# Mutating a helical minibinder against a sensor histidine kinase

A protein surface that mixes aromatic and aliphatic side chains with amides and glutamates poses a chemical problem: a partner must cover the oily groups while compensating the polar ones for any water they lose. Here that surface belongs to a sensor histidine kinase from Bacillota, and the partner is a 72-residue helical minibinder.

Target sequence, possibly a single domain of the kinase: MVDELRHLSKYDSERTKLELANIRLDELLESIIYNYQVQAFEKNIEIHSQIEPVIALVDEKKFSQVLINLLSNAIKYTNVGGVITVMCHSDEQHIYIKVVDNGIGIPEVDLKHIFERFYRVDKSRSKETGGIGVGLTIAKSIVEAHGGLLSVKSEVGIGSEFMIQLKII

Starting binder: SEEERRIRRIKQLIIPIELLKVLLAKVKAELEDAKRNPPPDQPEVIADLERRIRVAIRLIREFTEAAERLAQ

Predicted structure:
Amino acid sequence: MVDELRHLSKYDSERTKLELANIRLDELLESIIYNYQVQAFEKNIEIHSQIEPVIALVDEKKFSQVLINLLSNAIKYTNVGGVITVMCHSDEQHIYIKVVDNGIGIPEVDLKHIFERFYRVDKSRSKETGGIGVGLTIAKSIVEAHGGLLSVKSEVGIGSEFMIQLKII
Amino acid sequence: SEEERRIRRIKQLIIPIELLKVLLAKVKAELEDAKRNPPPDQPEVIADLERRIRVAIRLIREFTEAAERLAQ
């Protein structure tokens, strides 16, 4: 929590200047997935990937934080024995990244608020959930700074899909 | 240096391999125990344990191949 508040304060107090570079997004995604494979395996979660080769103009460090926030949330909220699928593909105009889980899902009433600072879907276990709303707020801010869109589709008992859409420049 | 970064990445892949081997041995032992002492949901439990073994073997192979590519 304290570290997340420091990150938010940093973004709020100054307009974040991106250090953009052409990054092998497929390699970045695979590297992050590797870092979470043991944790996922310990929880009996499979991480499947459908990642096409793509180069994106992004701030690697900040965009890594986005991907880490999405993947760590998926692992946290996917039930034991669940599945997470990470997808990346592009067309001529956009790059799409999806993180899909078959976890507990997000109630419809909460979907419009999950990107708000300090919003909590599970208010009874805030310490255990590690401030879910703060991580998503940071992720959304970074994606929007890149001129992209971070969106969610979710259904309780089915799972969630988080999607990043970036323009190809 | 470039060589130091490459060595660091190789170590980042090797450490998970060793941990996965330990976890694989644990799951194999659970499978053998489940066969000797059948649980109430034996078919689903056995299938899940066998799936986890396949996943661990695949992950060890993938990490090993990635480390070998960096070592060349």

All structures and outcomes here are computed rather than measured, so real binding may differ. Each design mutates the parent, meaning the best binder so far. Residues belong to the binder unless labelled as the target's.

1. Relative to the parent, D48->F with A56->N is predicted to strongly disfavor complex formation. In the parent, D48 hydrogen-bonds to target N44, and A56 rests against target F41. The mutant cannot be placed reliably. Phenylalanine cannot make that hydrogen bond, and asparagine may crowd the target's ring, so either could be responsible. Neither is kept.

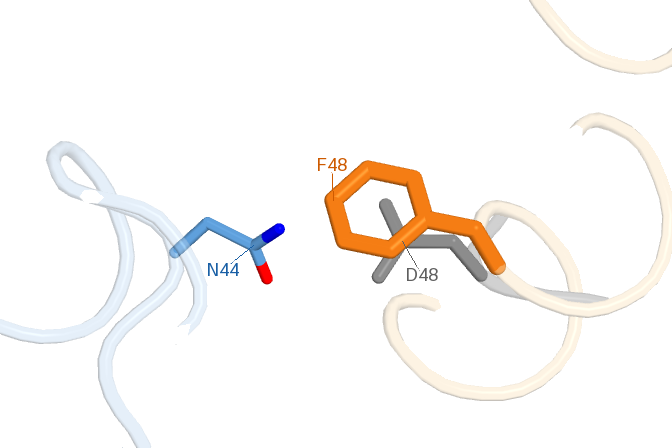
D48->F overlaid on the parent's pose near target N44, with the old side chain gray, the new one orange and target residues blue. Only one of the repeated predictions is pictured each time, with dashes for its possible hydrogen bonds; a bond that most other predictions lack is treated as absent in the text.

2. The modelled complex bearing L19->K and E65->A is likely no different from the parent's. K19 keeps leucine's contact with target V38 and adds a salt bridge to target E42, while position 65 has no steady partner before or after. The new charge pair may only repay the cost of shedding water. The parent stays.

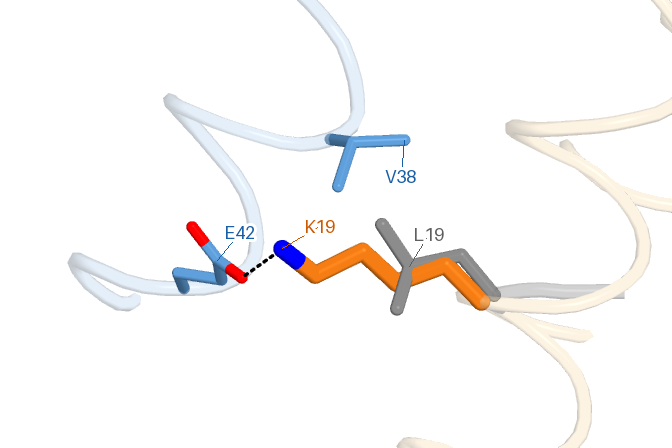
L19->K with target V38 and E42.

3. Adding K11->E and F63->M should make predicted binding much tighter. M63 lies against target Y34 and Q37, as phenylalanine does, and position 11 makes no lasting contact either way. Elsewhere, R5 now touches target E60 and R8 forms a salt bridge with it, although E2 nears the like-charged target E27. Flexible methionine may let the helices settle differently, but the mutations' effects cannot be separated. Both enter the new parent.

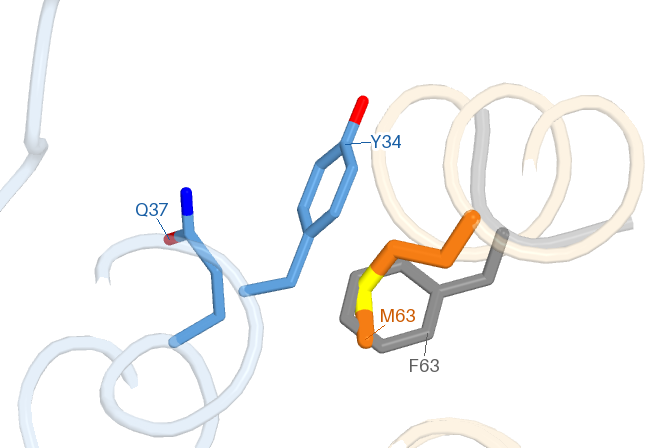
F63->M with target Y34 and Q37.

4. R51->Q and M63->L, applied together, yield a looser predicted binder. Q51 loses arginine's hydrogen bond to target N44 and salt bridge to target E46, and D48 also lets go of target N44. L63 keeps target Y34 but loses target Q37. R58 picks up a salt bridge with target E46, apparently too little to compensate. Both mutations are dropped.

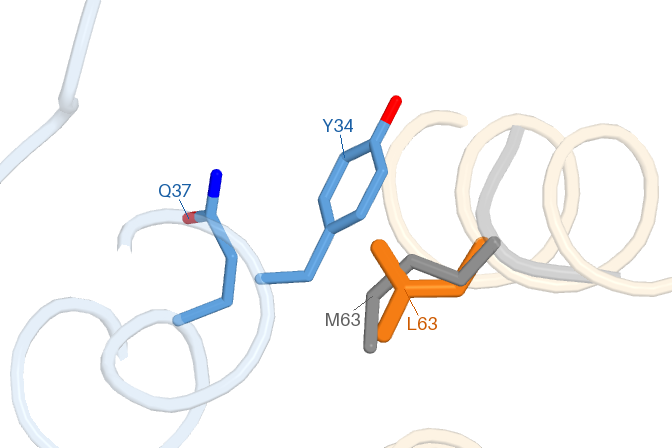
M63->L with target Y34 and Q37.

5. For L20->R with R69->P, the model expects binding to fall sharply. L20 normally nestles against target V38 and F41, while R69 only grazes target E30. No dependable pose emerges for the mutant. Plausibly, arginine brings charge into an oily patch, proline disturbs the end of the second helix, or both. The parent stands.

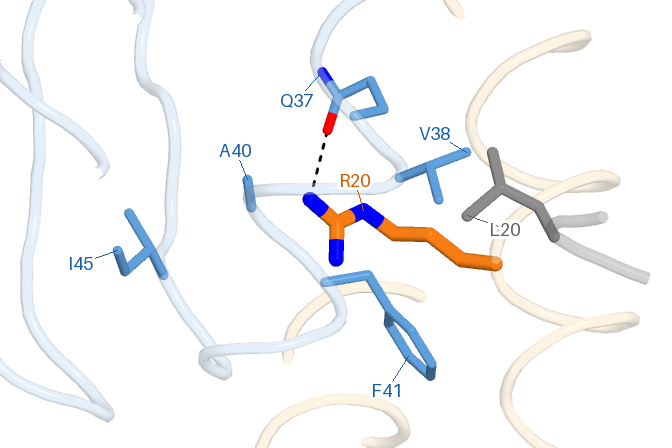
L20->R among target Q37, V38, A40, F41 and I45.

6. Given L19->K, V27->Y and R52->L, the model would expect greatly diminished binding, and the pose becomes uncertain. In the parent, L19 touches target V38, V27 touches target F41, and R52 hydrogen-bonds to target N44 and the backbone of target F41. Since design 2 tolerates K19, the likelier causes are tyrosine's bulk and the loss of arginine's hydrogen bonds. None is carried forward.

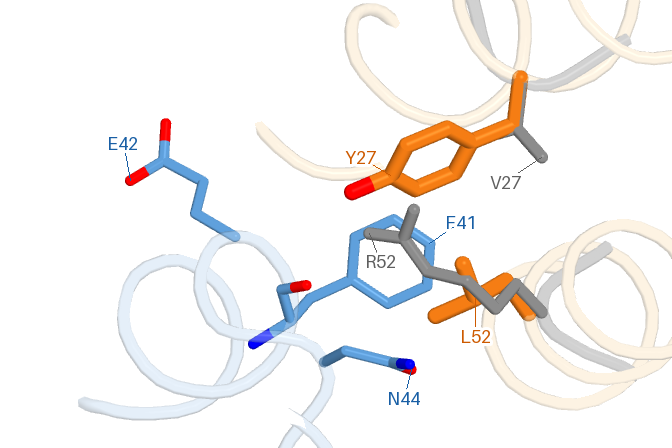
R52->L and V27->Y overlaid on the parent's pose near target F41, E42 and N44.

7. Compared with the parent, R9->L plus R69->W seems to disfavor the modelled complex. R9 forms salt bridges with target E27 and E60 and leans on target S31, whereas leucine merely brushes that serine. W69 finds no steady partner, and R5 shifts toward target E27. Removing a positive charge between glutamates is the probable cost. The parent is retained.

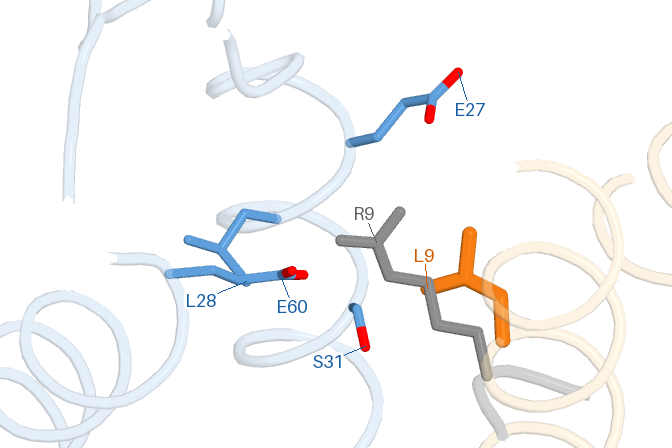
R9->L with target E27, L28, S31 and E60.

8. With L20->M, V55->I and R58->A, the computed complex is likely about as tight as the parent's. M20 still covers target V38 and F41, I55 still meets target F41 and E46, and A58 gives up only a faint contact with target E46. Other contacts come and go. Similar hydrophobic side chains appear acceptable at 20 and 55, but the parent stays.

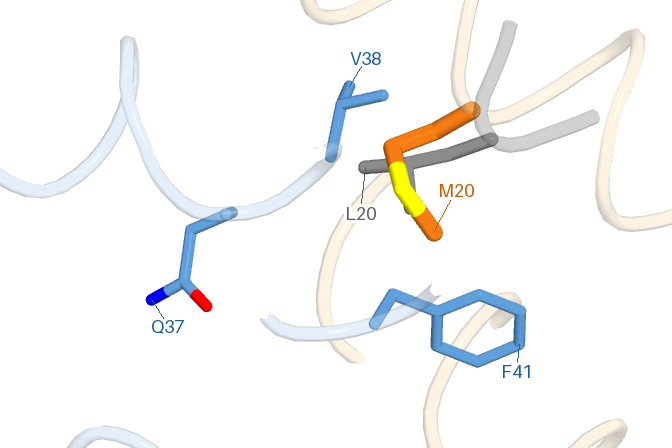
L20->M with target Q37, V38 and F41.

9. Introducing Q12->K, L23->I and A66->G is expected to make binding weaker. I23 keeps target F41 but loses target E42, while positions 12 and 66 remain marginal contacts. V27 also leaves target F41, and R8 loses its salt bridge to target E60. Isoleucine's branching near the backbone may fit less well, and glycine may loosen the helix. The set is discarded.

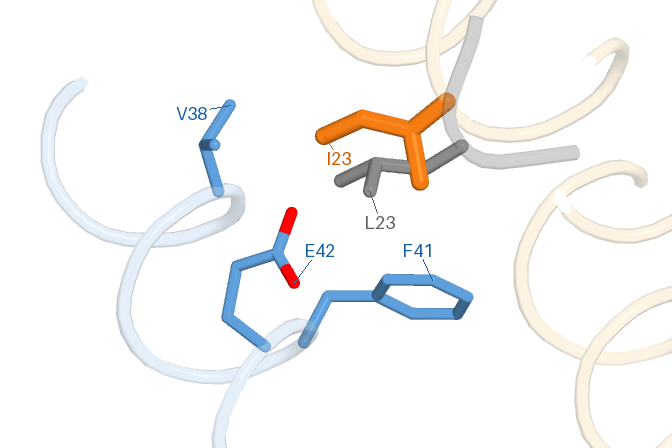
L23->I with target V38, F41 and E42.

10. D48->S, R51->N and R69->I yield a binder predicted to be roughly equivalent to the parent. The shorter S48 and N51 give up hydrogen bonding to target N44 and the salt bridge to target E46, and I69 loses a glancing contact with target E30. These polar links therefore look dispensable, which casts suspicion on M63->L in design 4. The parent is unchanged.

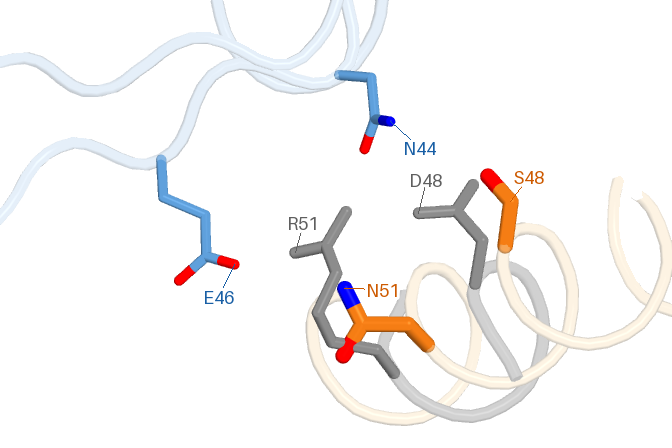
R51->N and D48->S with target N44 and E46.

11. For E2->W, A56->R and L59->W, the model expects binding to drop steeply. In the parent, E2 sits near target E27, A56 against target F41 and L59 against target Q37. The mutant has no trustworthy pose, but much larger side chains at 56 and 59 could hold the second helix off the target. None is kept.

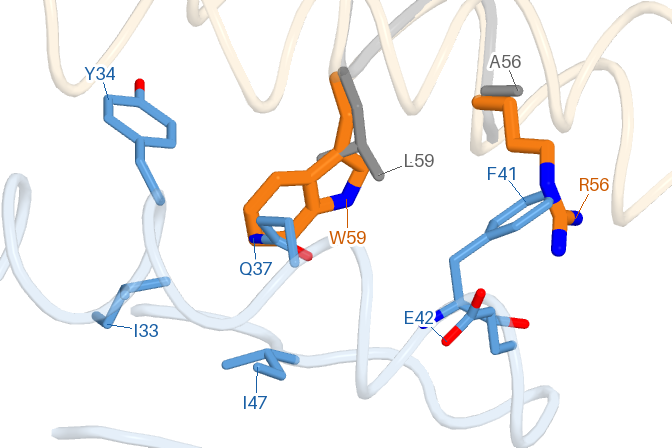
L59->W and A56->R overlaid on the parent's pose near target residues including Y34, Q37 and F41.

12. Given E2->A, L23->M and R69->Q, predicted binding is diminished. A2 removes a negative charge near target E27, Q69 loses a light touch on target E30, and M23 retains target F41 and E42. These contacts do not explain the decline, though design 9 also hints at a preference for leucine at 23. The parent remains.

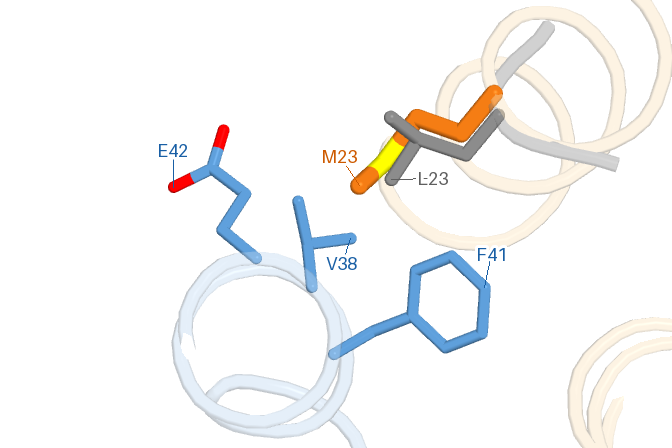
L23->M with target V38, F41 and E42.

13. Relative to the parent, E2->Q, R9->V and A56->Q are predicted to heavily disfavor association, leaving the binder's placement unresolved. Q2 removes the charge beside target E27, but valine cannot replace R9's salt bridges to target E27 and E60. Glutamine may also be too large for alanine's spot against target F41. All are dropped.

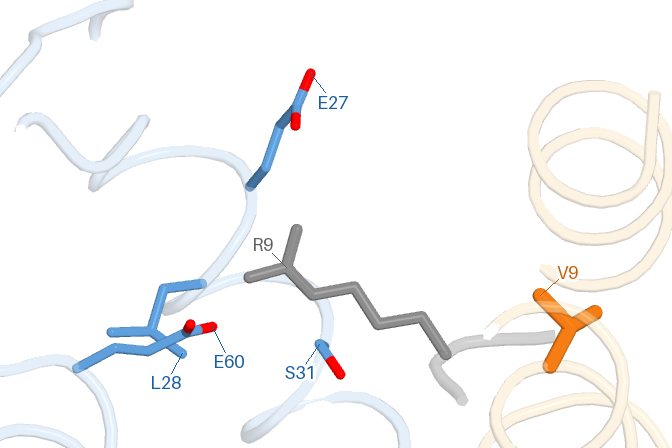
R9->V overlaid on the parent's pose near target E27, L28, S31 and E60.

14. The modelled complex bearing L23->N and M63->Y is likely far looser than the parent's, and its geometry is uncertain. Asparagine offers little oily surface where L23 meets target F41 and E42. Tyrosine returns a rigid ring to the site where M63 meets target Y34 and Q37. Either change could hurt, and neither is adopted.

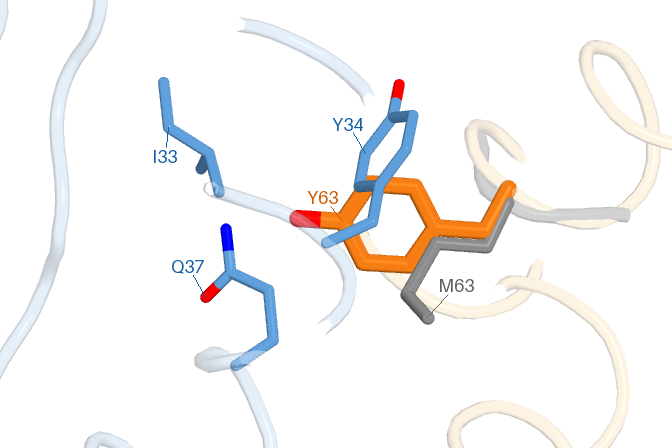
M63->Y overlaid on the parent's pose near target I33, Y34 and Q37.

15. Adding L19->I and A56->H should make computed binding much weaker, with no reliable pose. Isoleucine preserves the hydrophobic character of L19, which contacts target V38, whereas histidine puts a ring where only a methyl group faces target F41. Crowding at 56 is the likelier cause, consistent with designs 1, 11 and 13. The parent stays.

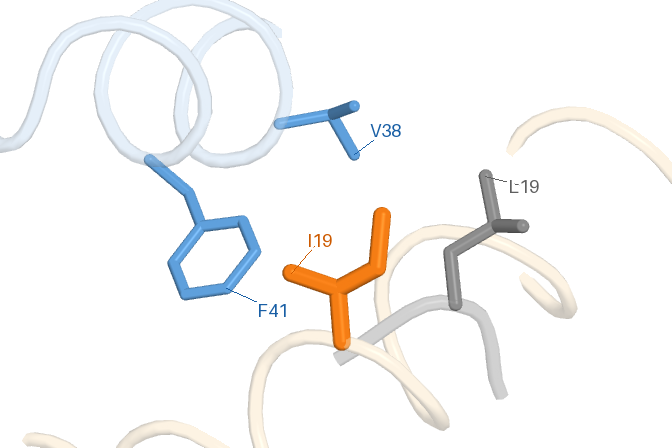
L19->I with target V38 and F41.

16. Q12->L and L13->F, applied to the parent, yield a looser binder in the prediction. F13 contacts target Y34 as leucine does, and position 12 still skims target N35 but no longer target S31. Farther away, R5 loses its packing and salt bridge with target E60, so the larger ring may be nudging the first helix. Both are discarded.

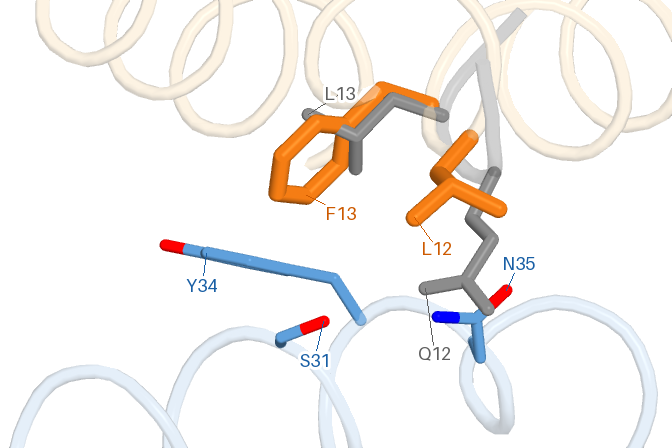
L13->F and Q12->L with target S31, Y34 and N35.

17. For P16->N, L19->K and E68->R, the model expects binding to rise. Where proline only brushes target Y34, N35 and V38, asparagine hydrogen-bonds to target N35 and settles against target V38. K19 keeps target V38, and position 68 has no steady contact either way. E2 moves away from target E27, while R8 loses its salt bridge to target E60 and M63 its contact with target Q37. N16 plausibly helps by pairing amides and relieving a helix of proline, though it is never tested alone. All the mutations are kept.

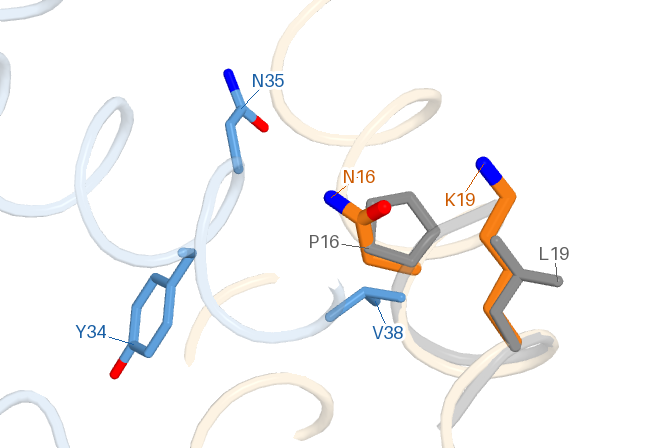
P16->N and L19->K with target Y34, N35 and V38.

Design 17 is the best overall and is predicted to bind far better than the start. It carries K11->E, P16->N, L19->K, F63->M and E68->R.

Final binder: SEEERRIRRIEQLIINIEKLKVLLAKVKAELEDAKRNPPPDQPEVIADLERRIRVAIRLIREMTEAARRLAQ

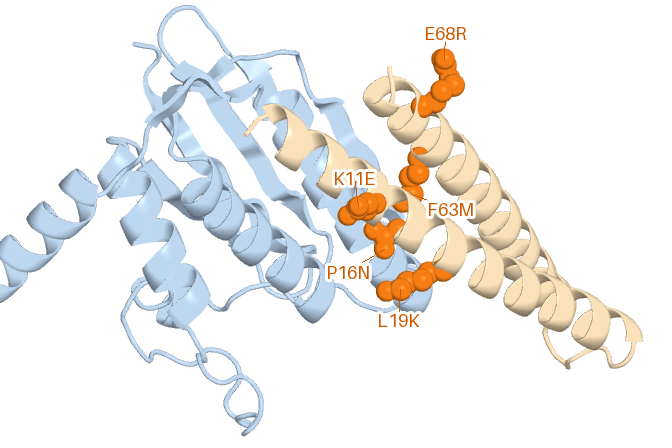
The whole final complex, with the target pale blue, the binder pale orange and side chains that differ from the start as orange spheres.

The predictions favor a closely fitted hydrophobic center. L20, L23, V27, V55 and A56 surround target F41, while L13 and M63 cover target Y34 and L59 meets target Q37. Leucine appears preferred at 23, methionine at 63 and alanine at 56, whereas 20 and 55 accept similar hydrophobic residues. Against target V38, position 19 takes leucine or lysine.

Around that center, the predictions favor arginines at 5 and 9 facing target E60 and E27, an amide at 16 facing target N35, and arginine at 52 reaching the backbone of target F41. The polar contacts at 48 and 51 seem more negotiable.

Because mutations always come in groups, these preferences are inferences. The most consistent warning is against enlarging A56, since every design that does so fares far worse. The predictions also discourage charge at 20, a small polar residue at 23, an aromatic ring at 63, loss of the positive charge at 9, and proline or glycine in the helices.